Editing a nanobody against a ribosomal protein acetyltransferase

The surface covered by this nanobody was a stretch of beta strands bordered by loops and helices, with aromatic, aliphatic and charged side chains lying close together. It belonged to the [ribosomal protein bS18]-alanine N-acetyltransferase from Bacillota. All structures and binding effects described here were computed, and none was measured in a laboratory.

Target sequence: MRPEDLDRVVEIENSAFLTPWSRSSFEAELRSNSKAHYMVACEGEEVVAYIGAWFIFEEAHITNIAVDSSRRGRGIGDRLLTEFVEYCRARSIKRMTLEVRKSNEVAIRLYKKHDFKTLGVRKGYYTDTGEDALLMWKVL

Starting nanobody sequence: QVQLQESGGGLVQAGGSLRLSCAVSGITSEITAMYWYRQAPGKQRELVAIIRIVWGPSYADSAKGRFTISRDNTKNTVYLQMDNLKPEDTAVYYCNALAIRKNYWGQGTQVTVSS

Predicted structure:
Amino acid sequence: MRPEDLDRVVEIENSAFLTPWSRSSFEAELRSNSKAHYMVACEGEEVVAYIGAWFIFEEAHITNIAVDSSRRGRGIGDRLLTEFVEYCRARSIKRMTLEVRKSNEVAIRLYKKHDFKTLGVRKGYYTDTGEDALLMWKVL
Amino acid sequence: QVQLQESGGGLVQAGGSLRLSCAVSGITSEITAMYWYRQAPGKQRELVAIIRIVWGPSYADSAKGRFTISRDNTKNTVYLQMDNLKPEDTAVYYCNALAIRKNYWGQGTQVTVSS
Repeated sequence: MRPEDLDRVVEIENSAFLTPWSRSSFEAELRSNSKAHYMVACEGEEVVAYIGAWFIFEEAHITNIAVDSSRRGRGIGDRLLTEFVEYCRARSIKRMTLEVRKSNEVAIRLYKKHDFKTLGVRKGYYTDTGEDALLMWKVL
Repeated sequence: QVQLQESGGGLVQAGGSLRLSCAVSGITSEITAMYWYRQAPGKQRELVAIIRIVWGPSYADSAKGRFTISRDNTKNTVYLQMDNLKPEDTAVYYCNALAIRKNYWGQGTQVTVSS
């Protein structure tokens, strides 16, 4: 992810999250957070998806993944996650972790396809809805 | 919101021990992980230890074998036990929490290790 990608990243972020990051938050993350790793997927020159994680020791905790709503159902998330797993492996990451809304069946199926396993449940983790989170992990 | 308050810092002789505490209040159900960071004069803030709700602790190489992070769920408190302290451990130690894409920081507590 480059500064030039941020116009589209912010558009996708605003449509995907109830409490979206600002453009300046993304800029600070790219410039100042050496633990943050972001990747974009493009169709031609247009950014259509992104994934981000924090690398902590030998672990990557996925903080977000989003696909442009007009481009969903085309395998973009699948390809992006495939590439990001390889990016992590190349950087000596040994485990990946994430939280996902229990109701997000599409995302859960995607993660299971990529060999993420359910480790546990955080009750009431998402305070906006009171919804539980699934904790998932992958060994690289 | 989450609020963090550190305590237990101070002056200690090399080879000594200190136990830092981080009292956690507010919406604790959103917390994924708790961290101890430190910042020595003229240096960038560095991660020392992490304790995850599900996964247990991990440590920076500089802390392994000397520091222990632990959690008391009944007191909503995270601890950093620091043994065999060295002058290079002198720093401000910060408690940090990750909760649903947001970081919360305490004000820090000074640890000074004299030779």

Residues are numbered sequentially along each chain, without an antibody numbering scheme, and CDR1, CDR2 and CDR3 are the nanobody's binding loops. A script chose the edits and applied them to the incumbent, the best design so far, against which each variant was judged.

For S58Y, in CDR2, the model expected binding to fall. Neither the starting design nor this variant could be placed reliably on the target, so no contacts explained why a large aromatic ring fared worse than a small serine. The starting design remained the incumbent.

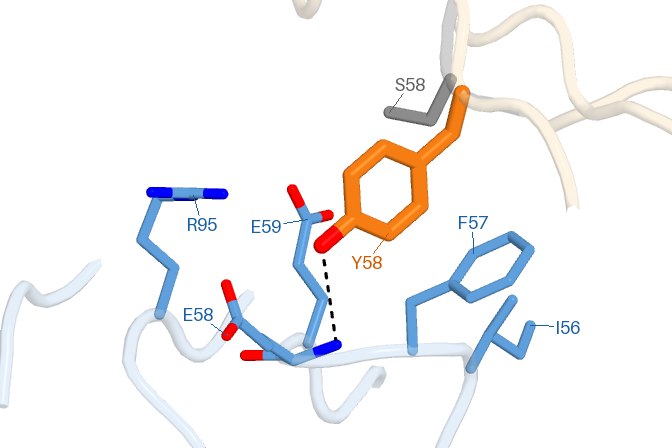
Binder edit S58Y, with the old side chain in gray, the new one in orange, and target residues I56, F57, E58, E59 and R95 in blue. Throughout, dashed lines are the polar contacts of just the one model drawn; the description keeps to bonds found in a majority of the models.

I'd call S58R with K102R a predicted winner for binding the target, and it became the incumbent. The nanobody now had a credible placement. In CDR2, R58 lay against target F57 and formed a salt bridge with target E58, despite the nearby positive charge of target R95. In CDR3, R102 hydrogen-bonded to the backbone of target T19. Arginine's reach and many hydrogen-bond donors may have helped at either site.

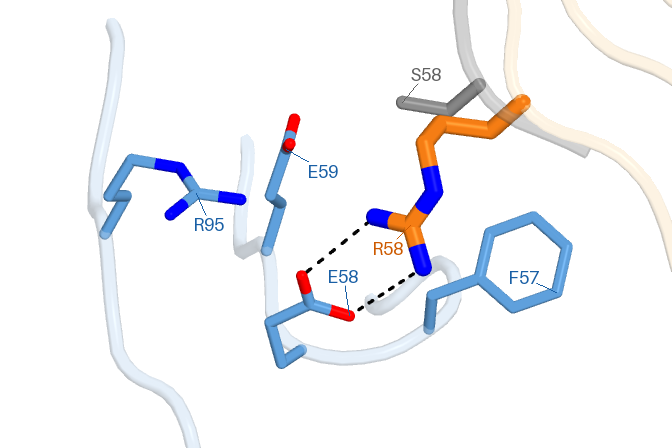
Binder edit S58R beside target F57, E58, E59 and R95.

Following I53D and W55F, both in CDR2, the modelled complex showed improved binding, and both edits were kept. Binder I53 had simply rested against target R122, whereas aspartate paired with its charge. Binder F55 retained the tryptophan's contacts with target T97 and L119 and added R95 and W137. Charge pairing, a better-fitting ring or both apparently outweighed a lost backbone hydrogen bond from binder S29 to target R122.

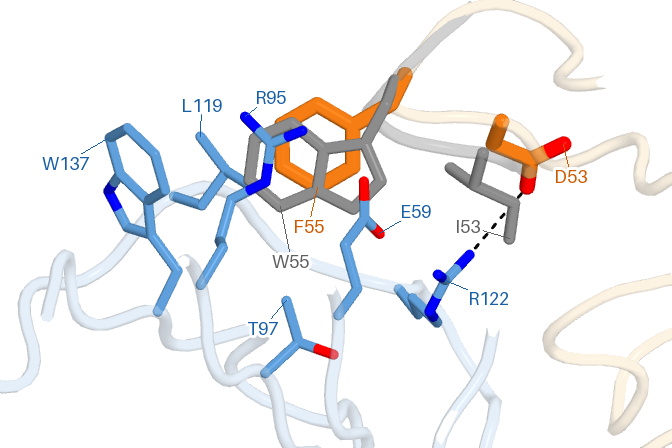
Binder edits W55F and I53D with target R95, T97, L119, R122 and W137.

The prediction for N103G, in CDR3, was affinity-enhancing, and the edit was carried forward. Asparagine had leaned on target W54, while glycine hardly reached it. The contacts did not explain the gain, although glycine's backbone freedom might have eased the loop's fit.

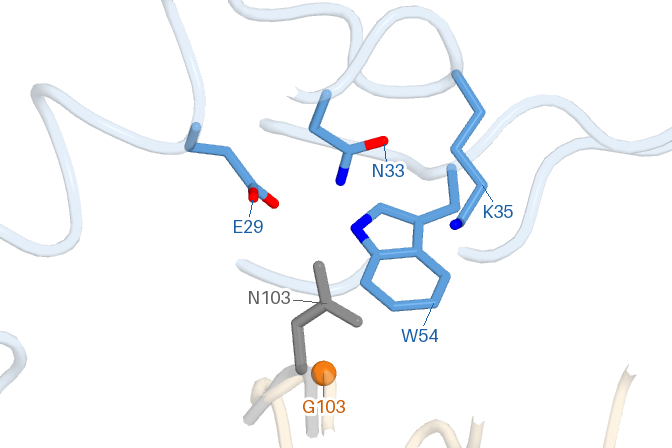
Binder edit N103G near target E29, N33, K35 and W54.

For E30S, T32D, F55L and L98R together, the model expected binding to drop, so the incumbent stayed. In CDR1, S30 gave up hydrogen bonds to target Y125 and T127. Binder D32 gained a salt bridge to target R122 but put a negative charge beside target E99, formerly the threonine's hydrogen-bond partner. Binder L55 lost touch with target R95 and T97, while R98 in CDR3 paired with target E99. The new salt bridges seemingly did not repay these costs.

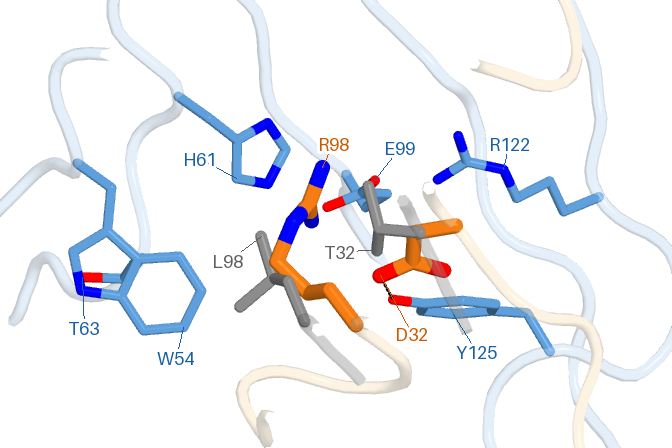
Binder edits T32D and L98R among target W54, H61, E99, R122 and Y125.

I'd call the CDR3 set L98Q, A99L, R101E and R102N a heavy loser in predicted binding, and it was discarded. No dependable complex emerged. In the incumbent, binder R101 had formed a salt bridge with target E13, and both arginines had hydrogen-bonded to the target loop around T19. Reversing the charge at binder position 101 was a plausible cause, though the other edits could have contributed.

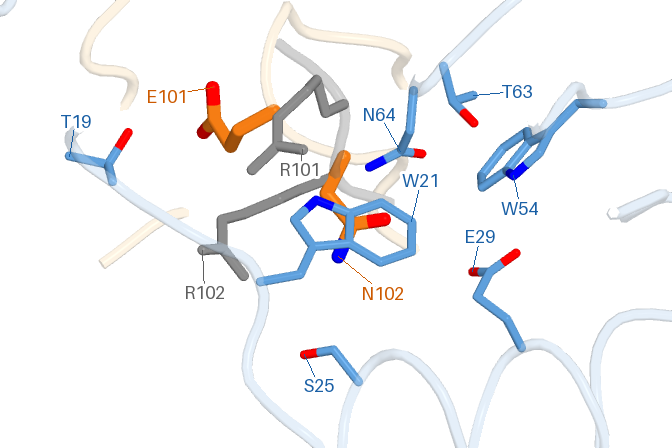
Binder edits R101E and R102N with target T19, W21, S25, T63 and N64.

Following I50M, F55L, R58N and R101I, predicted binding was severely impaired, and the incumbent stood. This variant also lacked a reliable placement, leaving only the old contacts as clues. Binder I50 in CDR2 had sat against target I56 and F57, while R58 and R101 had both engaged target glutamates. Neither asparagine nor isoleucine could have supplied those salt bridges.

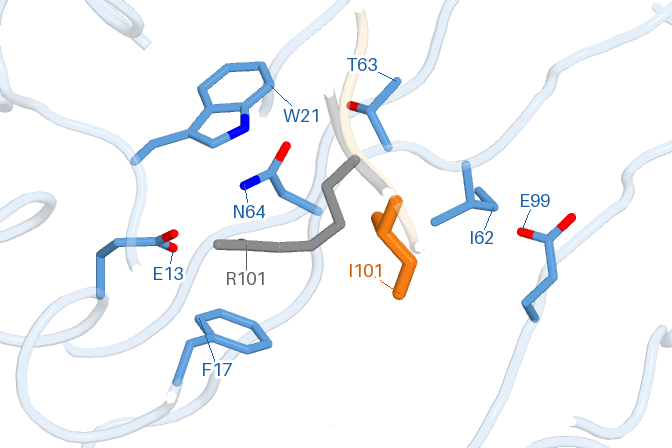
Binder edit R101I amid target E13, F17, W21, T63 and N64.

L98R alone was predicted to be strongly affinity-reducing and was not kept. Leucine had nestled against target W54, H61 and T63. Arginine left T63 but gained a salt bridge to target E99 and a hydrogen bond to the backbone of target I62. Elsewhere, binder T32 and R102 lost hydrogen bonds to target Y125 and T19, respectively, and binder F55 slipped off target T97. Accommodating one attractive charge pair may have disturbed the wider interface.

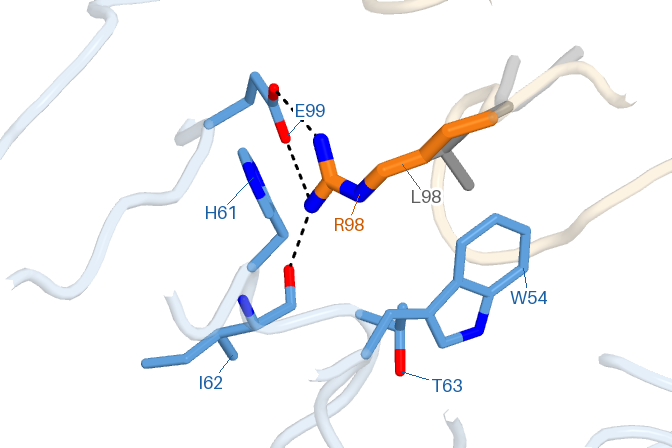
Binder edit L98R with target W54, H61, I62, T63 and E99.

For S29T, Y35D, F55L and N96S, the model expected binding to fall sharply, and the variant, which had no trustworthy placement, was dropped. In the incumbent, Y35 in CDR1 had covered target W54 and I56, and N96 in CDR3 had hydrogen-bonded to target K35. An aspartate facing that hydrophobic patch was a likely liability, but its effect was not isolated.

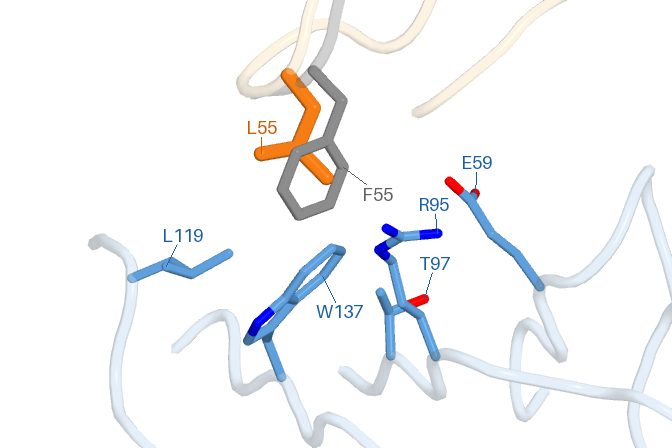
Binder edit F55L beside target R95, T97, L119 and W137.

I'd call F55L, N96H, L98R and I100Q a winning combination for predicted binding, and all four entered the incumbent. Binder H96 preserved the hydrogen bond to target K35 and added contact with target W54. Binder Q100 hydrogen-bonded to the backbone of target Y125, which an isoleucine side chain cannot do. Binder R98 paired with target E99 and this time stayed against T63, while L55 retained target L119 and W137. Since L98R had lost badly alone, its value probably depended on the accompanying edits.

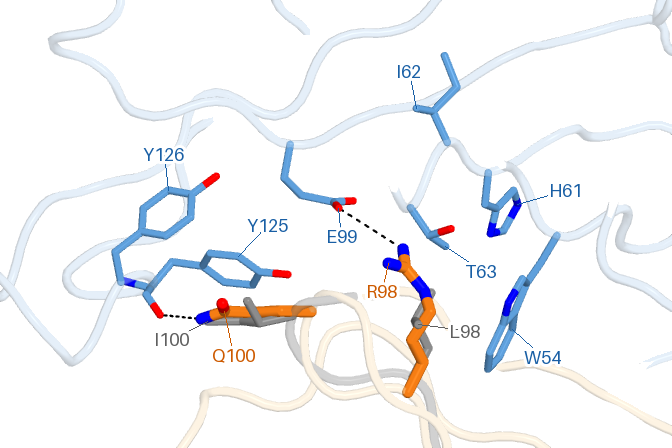
Binder edits L98R and I100Q with target W54, T63, E99, Y125 and Y126.

Following T32D, R52D, H96N and G103F, the modelled complex showed impaired binding, and none was retained. The charge reversal at CDR2 position 52 traded a salt bridge with target E59 for one with target R122. Binder D32 lost the threonine's hydrogen bond to target Y125, and N96 made no lasting contact. Binder F103 reached target W54, but binder positions 35 and 96 lost their hold on that ring, so the added bulk may have bought little.

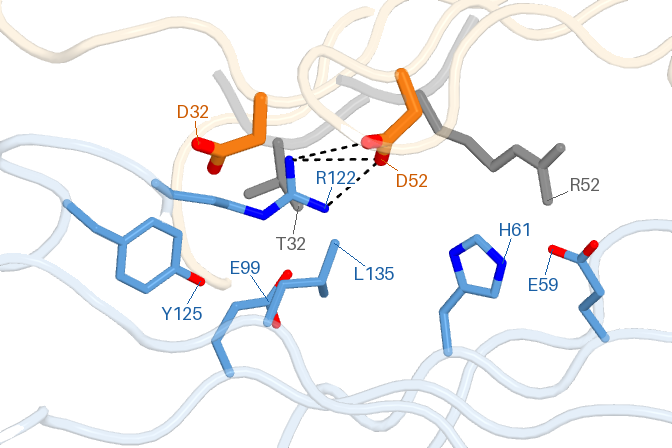
Binder edits T32D and R52D near target E59, H61, E99, R122 and Y125.

The prediction for I50L, V54Q, L55R and R98S was strongly affinity-reducing, leaving the incumbent in place. Binder V54 and L55 had covered a hydrophobic patch formed by target L119, L135 and W137. Their polar replacements abandoned L119, although R55 found a salt bridge with target E59. Binder L50 lost target I56, and S98 could not pair with target E99. Thinner packing across several sites was a reasonable explanation.

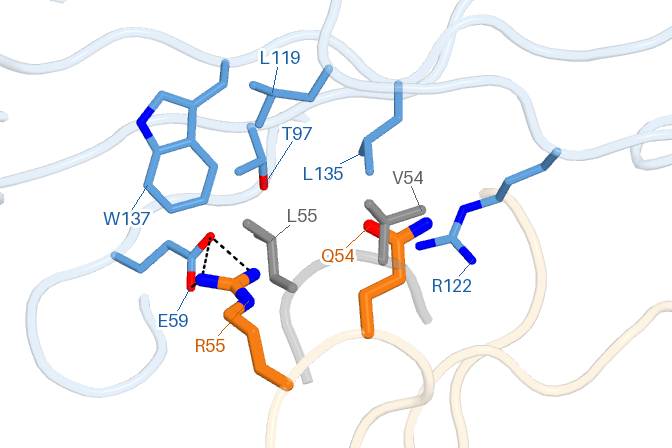
Binder edits L55R and V54Q with target E59, L119, L135 and W137.

For T28I, T32S, R52G and V54L, the model expected binding to rise, and this variant became the incumbent. The larger binder L54 kept target L119 and L135 and extended to G120. Binder G52 surrendered the salt bridge to target E59, but its backbone hydrogen-bonded to target R122. In CDR1, I28 had no persistent partner and S32 only grazed the target. The contacts therefore pointed toward CDR2 as the source of the gain, without proving it.

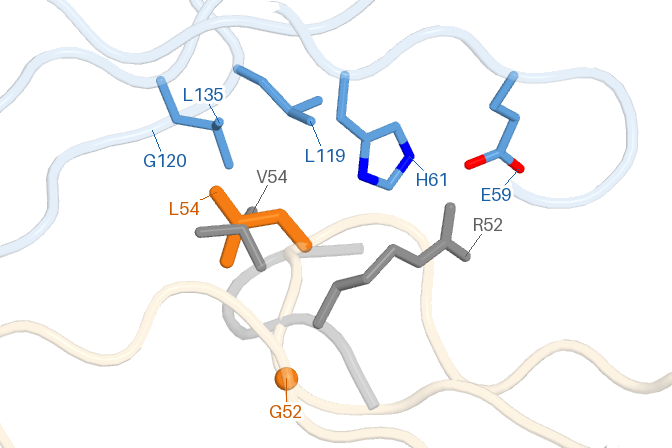
Binder edits V54L and R52G beside target E59, H61, L119, G120 and L135.

I'd call Y35F, G52L, L54Q and R101G a loser by a wide margin in predicted binding, and the set was rejected. Binder F35 kept the tyrosine's packing partners, but L52 lost the backbone hydrogen bond to target R122, and Q54 exchanged some packing for a hydrogen bond to the backbone of target V121. The most conspicuous loss was at binder position 101, where glycine merely brushed a site that arginine had filled with ionic, polar and aromatic contacts.

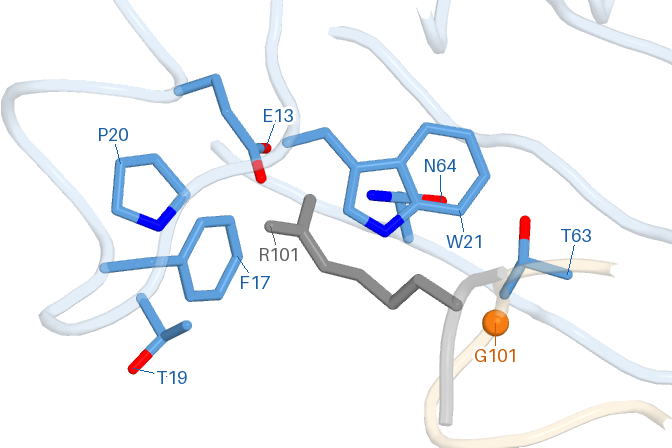
Binder edit R101G with target E13, F17, T19, W21, T63 and N64.

Following E30S, S32D, G52E and H96N, the computed complex showed greatly impaired binding, and the incumbent held. The short binder S30 lost the hydrogen bond to target T127, E52 lost the glycine's bond to target R122, and N96 only skimmed target K35 and W54. Binder D32 made new hydrogen bonds but again sat near the like charge of target E99, which may have offset them.

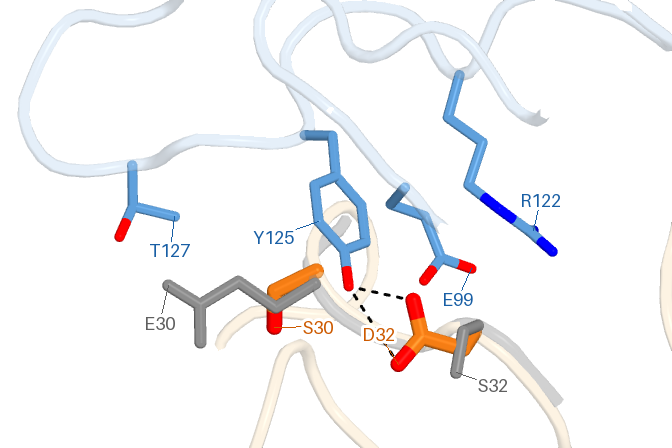
Binder edits S32D and E30S near target E99, R122, Y125 and T127.

R101W alone was predicted to be strongly affinity-reducing and was set aside. Tryptophan still lay against target W21 and T63, but the salt bridge to target E13, the contact with F17 and the hydrogen bonds to T19 and N64 disappeared. Binder L54 and L55 also lost some packing. This single edit suggested that bulk was not enough here, and that arginine's charged, hydrogen-bonding tip mattered.

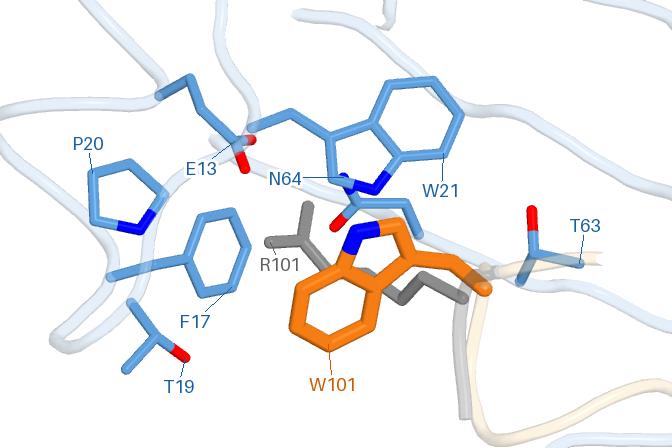
Binder edit R101W amid target E13, F17, T19, W21, T63 and N64.

For Y35E with R58G, the model expected binding to fall steeply, and neither edit was adopted. Binder E35 formed a salt bridge with target K35 but no longer covered target W54 and I56, and binder H96 lost its hydrogen bond to the same lysine. Binder G58 could neither pack well against target F57 nor pair with target E59. The new charge pair was apparently a poor exchange for those contacts.

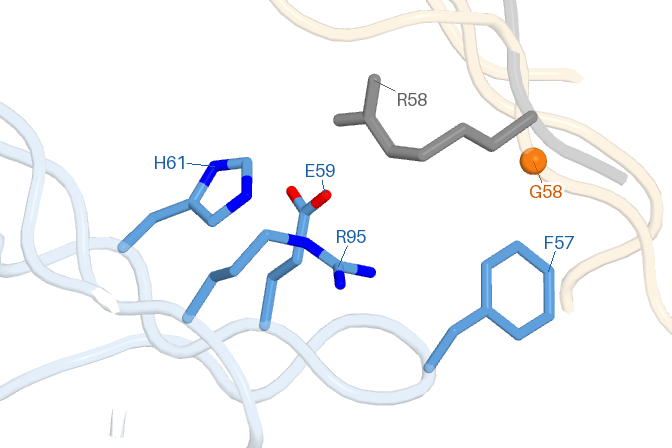
Binder edit R58G beside target F57, E59, H61 and R95.

I'd call E30Q, S32D, G52L and H96N a heavy loser in predicted binding, and the incumbent was unchanged. Binder Q30 preserved the contacts with target T127, which directed suspicion to the other edits. Binder D32 paired with target R122 yet remained close to target E99, L52 lacked the glycine's backbone hydrogen bond, and N96 had no stable partner.

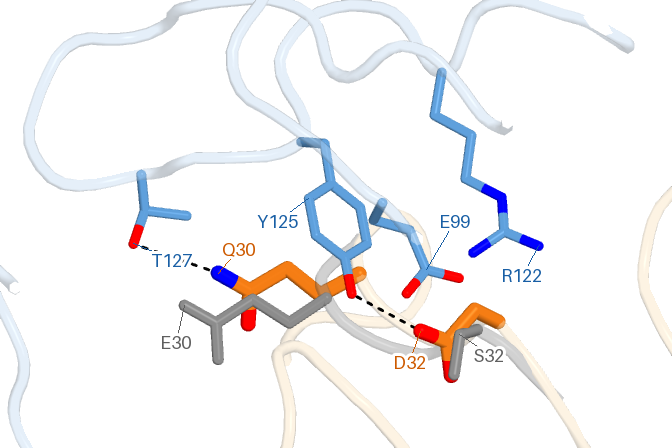
Binder edits S32D and E30Q with target E99, R122, Y125 and T127.

The best design overall was the incumbent established by T28I, T32S, R52G and V54L. Relative to the start, it also carried I53D, W55L, S58R, N96H, L98R, I100Q, K102R and N103G. It was predicted to bind far better than the starting nanobody, with a confidently modelled interface.

Final nanobody sequence: QVQLQESGGGLVQAGGSLRLSCAVSGIISEISAMYWYRQAPGKQRELVAIIGDLLGPRYADSAKGRFTISRDNTKNTVYLQMDNLKPEDTAVYYCHARAQRRGYWGQGTQVTVSS

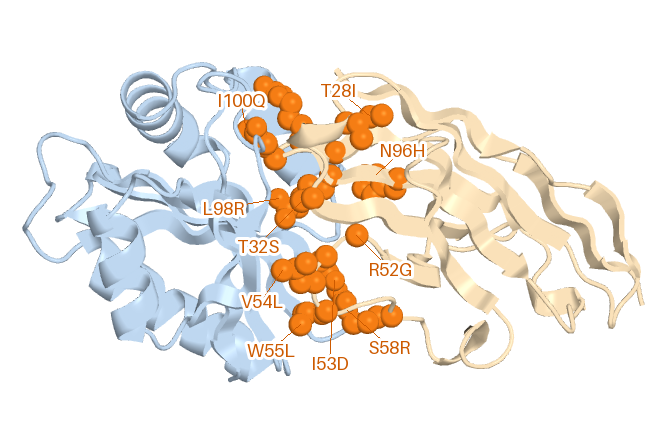
The whole final complex, with the target in pale blue, the binder in pale orange and the side chains that differ from the start as orange spheres.

Taken together, the predictions favored arginines facing the target's glutamates. The clearest case was binder R101, which reached target E13 while lying against F17 and W21, and every variant that replaced it fared far worse. Binder R58 similarly joined packing on target F57 with a salt bridge to E59. Binder R98 paired with target E99, though it was accepted only alongside other edits.

The predictions also favored hydrophobic cover for the target's nonpolar patches: an aromatic ring at binder position 35 over target W54 and I56, aliphatic side chains at binder 47 and 50 over target I56 and F57, and leucines at binder 54 and 55 over target L119, L135 and W137. Around these, binder E30, H96, Q100 and R102 supplied hydrogen bonds to target T127, K35, Y125 and S25, respectively, and glycine suited binder positions 52 and 103. The predictions disfavored variants with acids at binder 32 or 35, polar residues at 54 or 55, or a return to asparagine at 96, although none of these was tested alone. A new salt bridge was never in itself a dependable sign of better predicted binding, particularly when existing packing and hydrogen bonds were lost with it.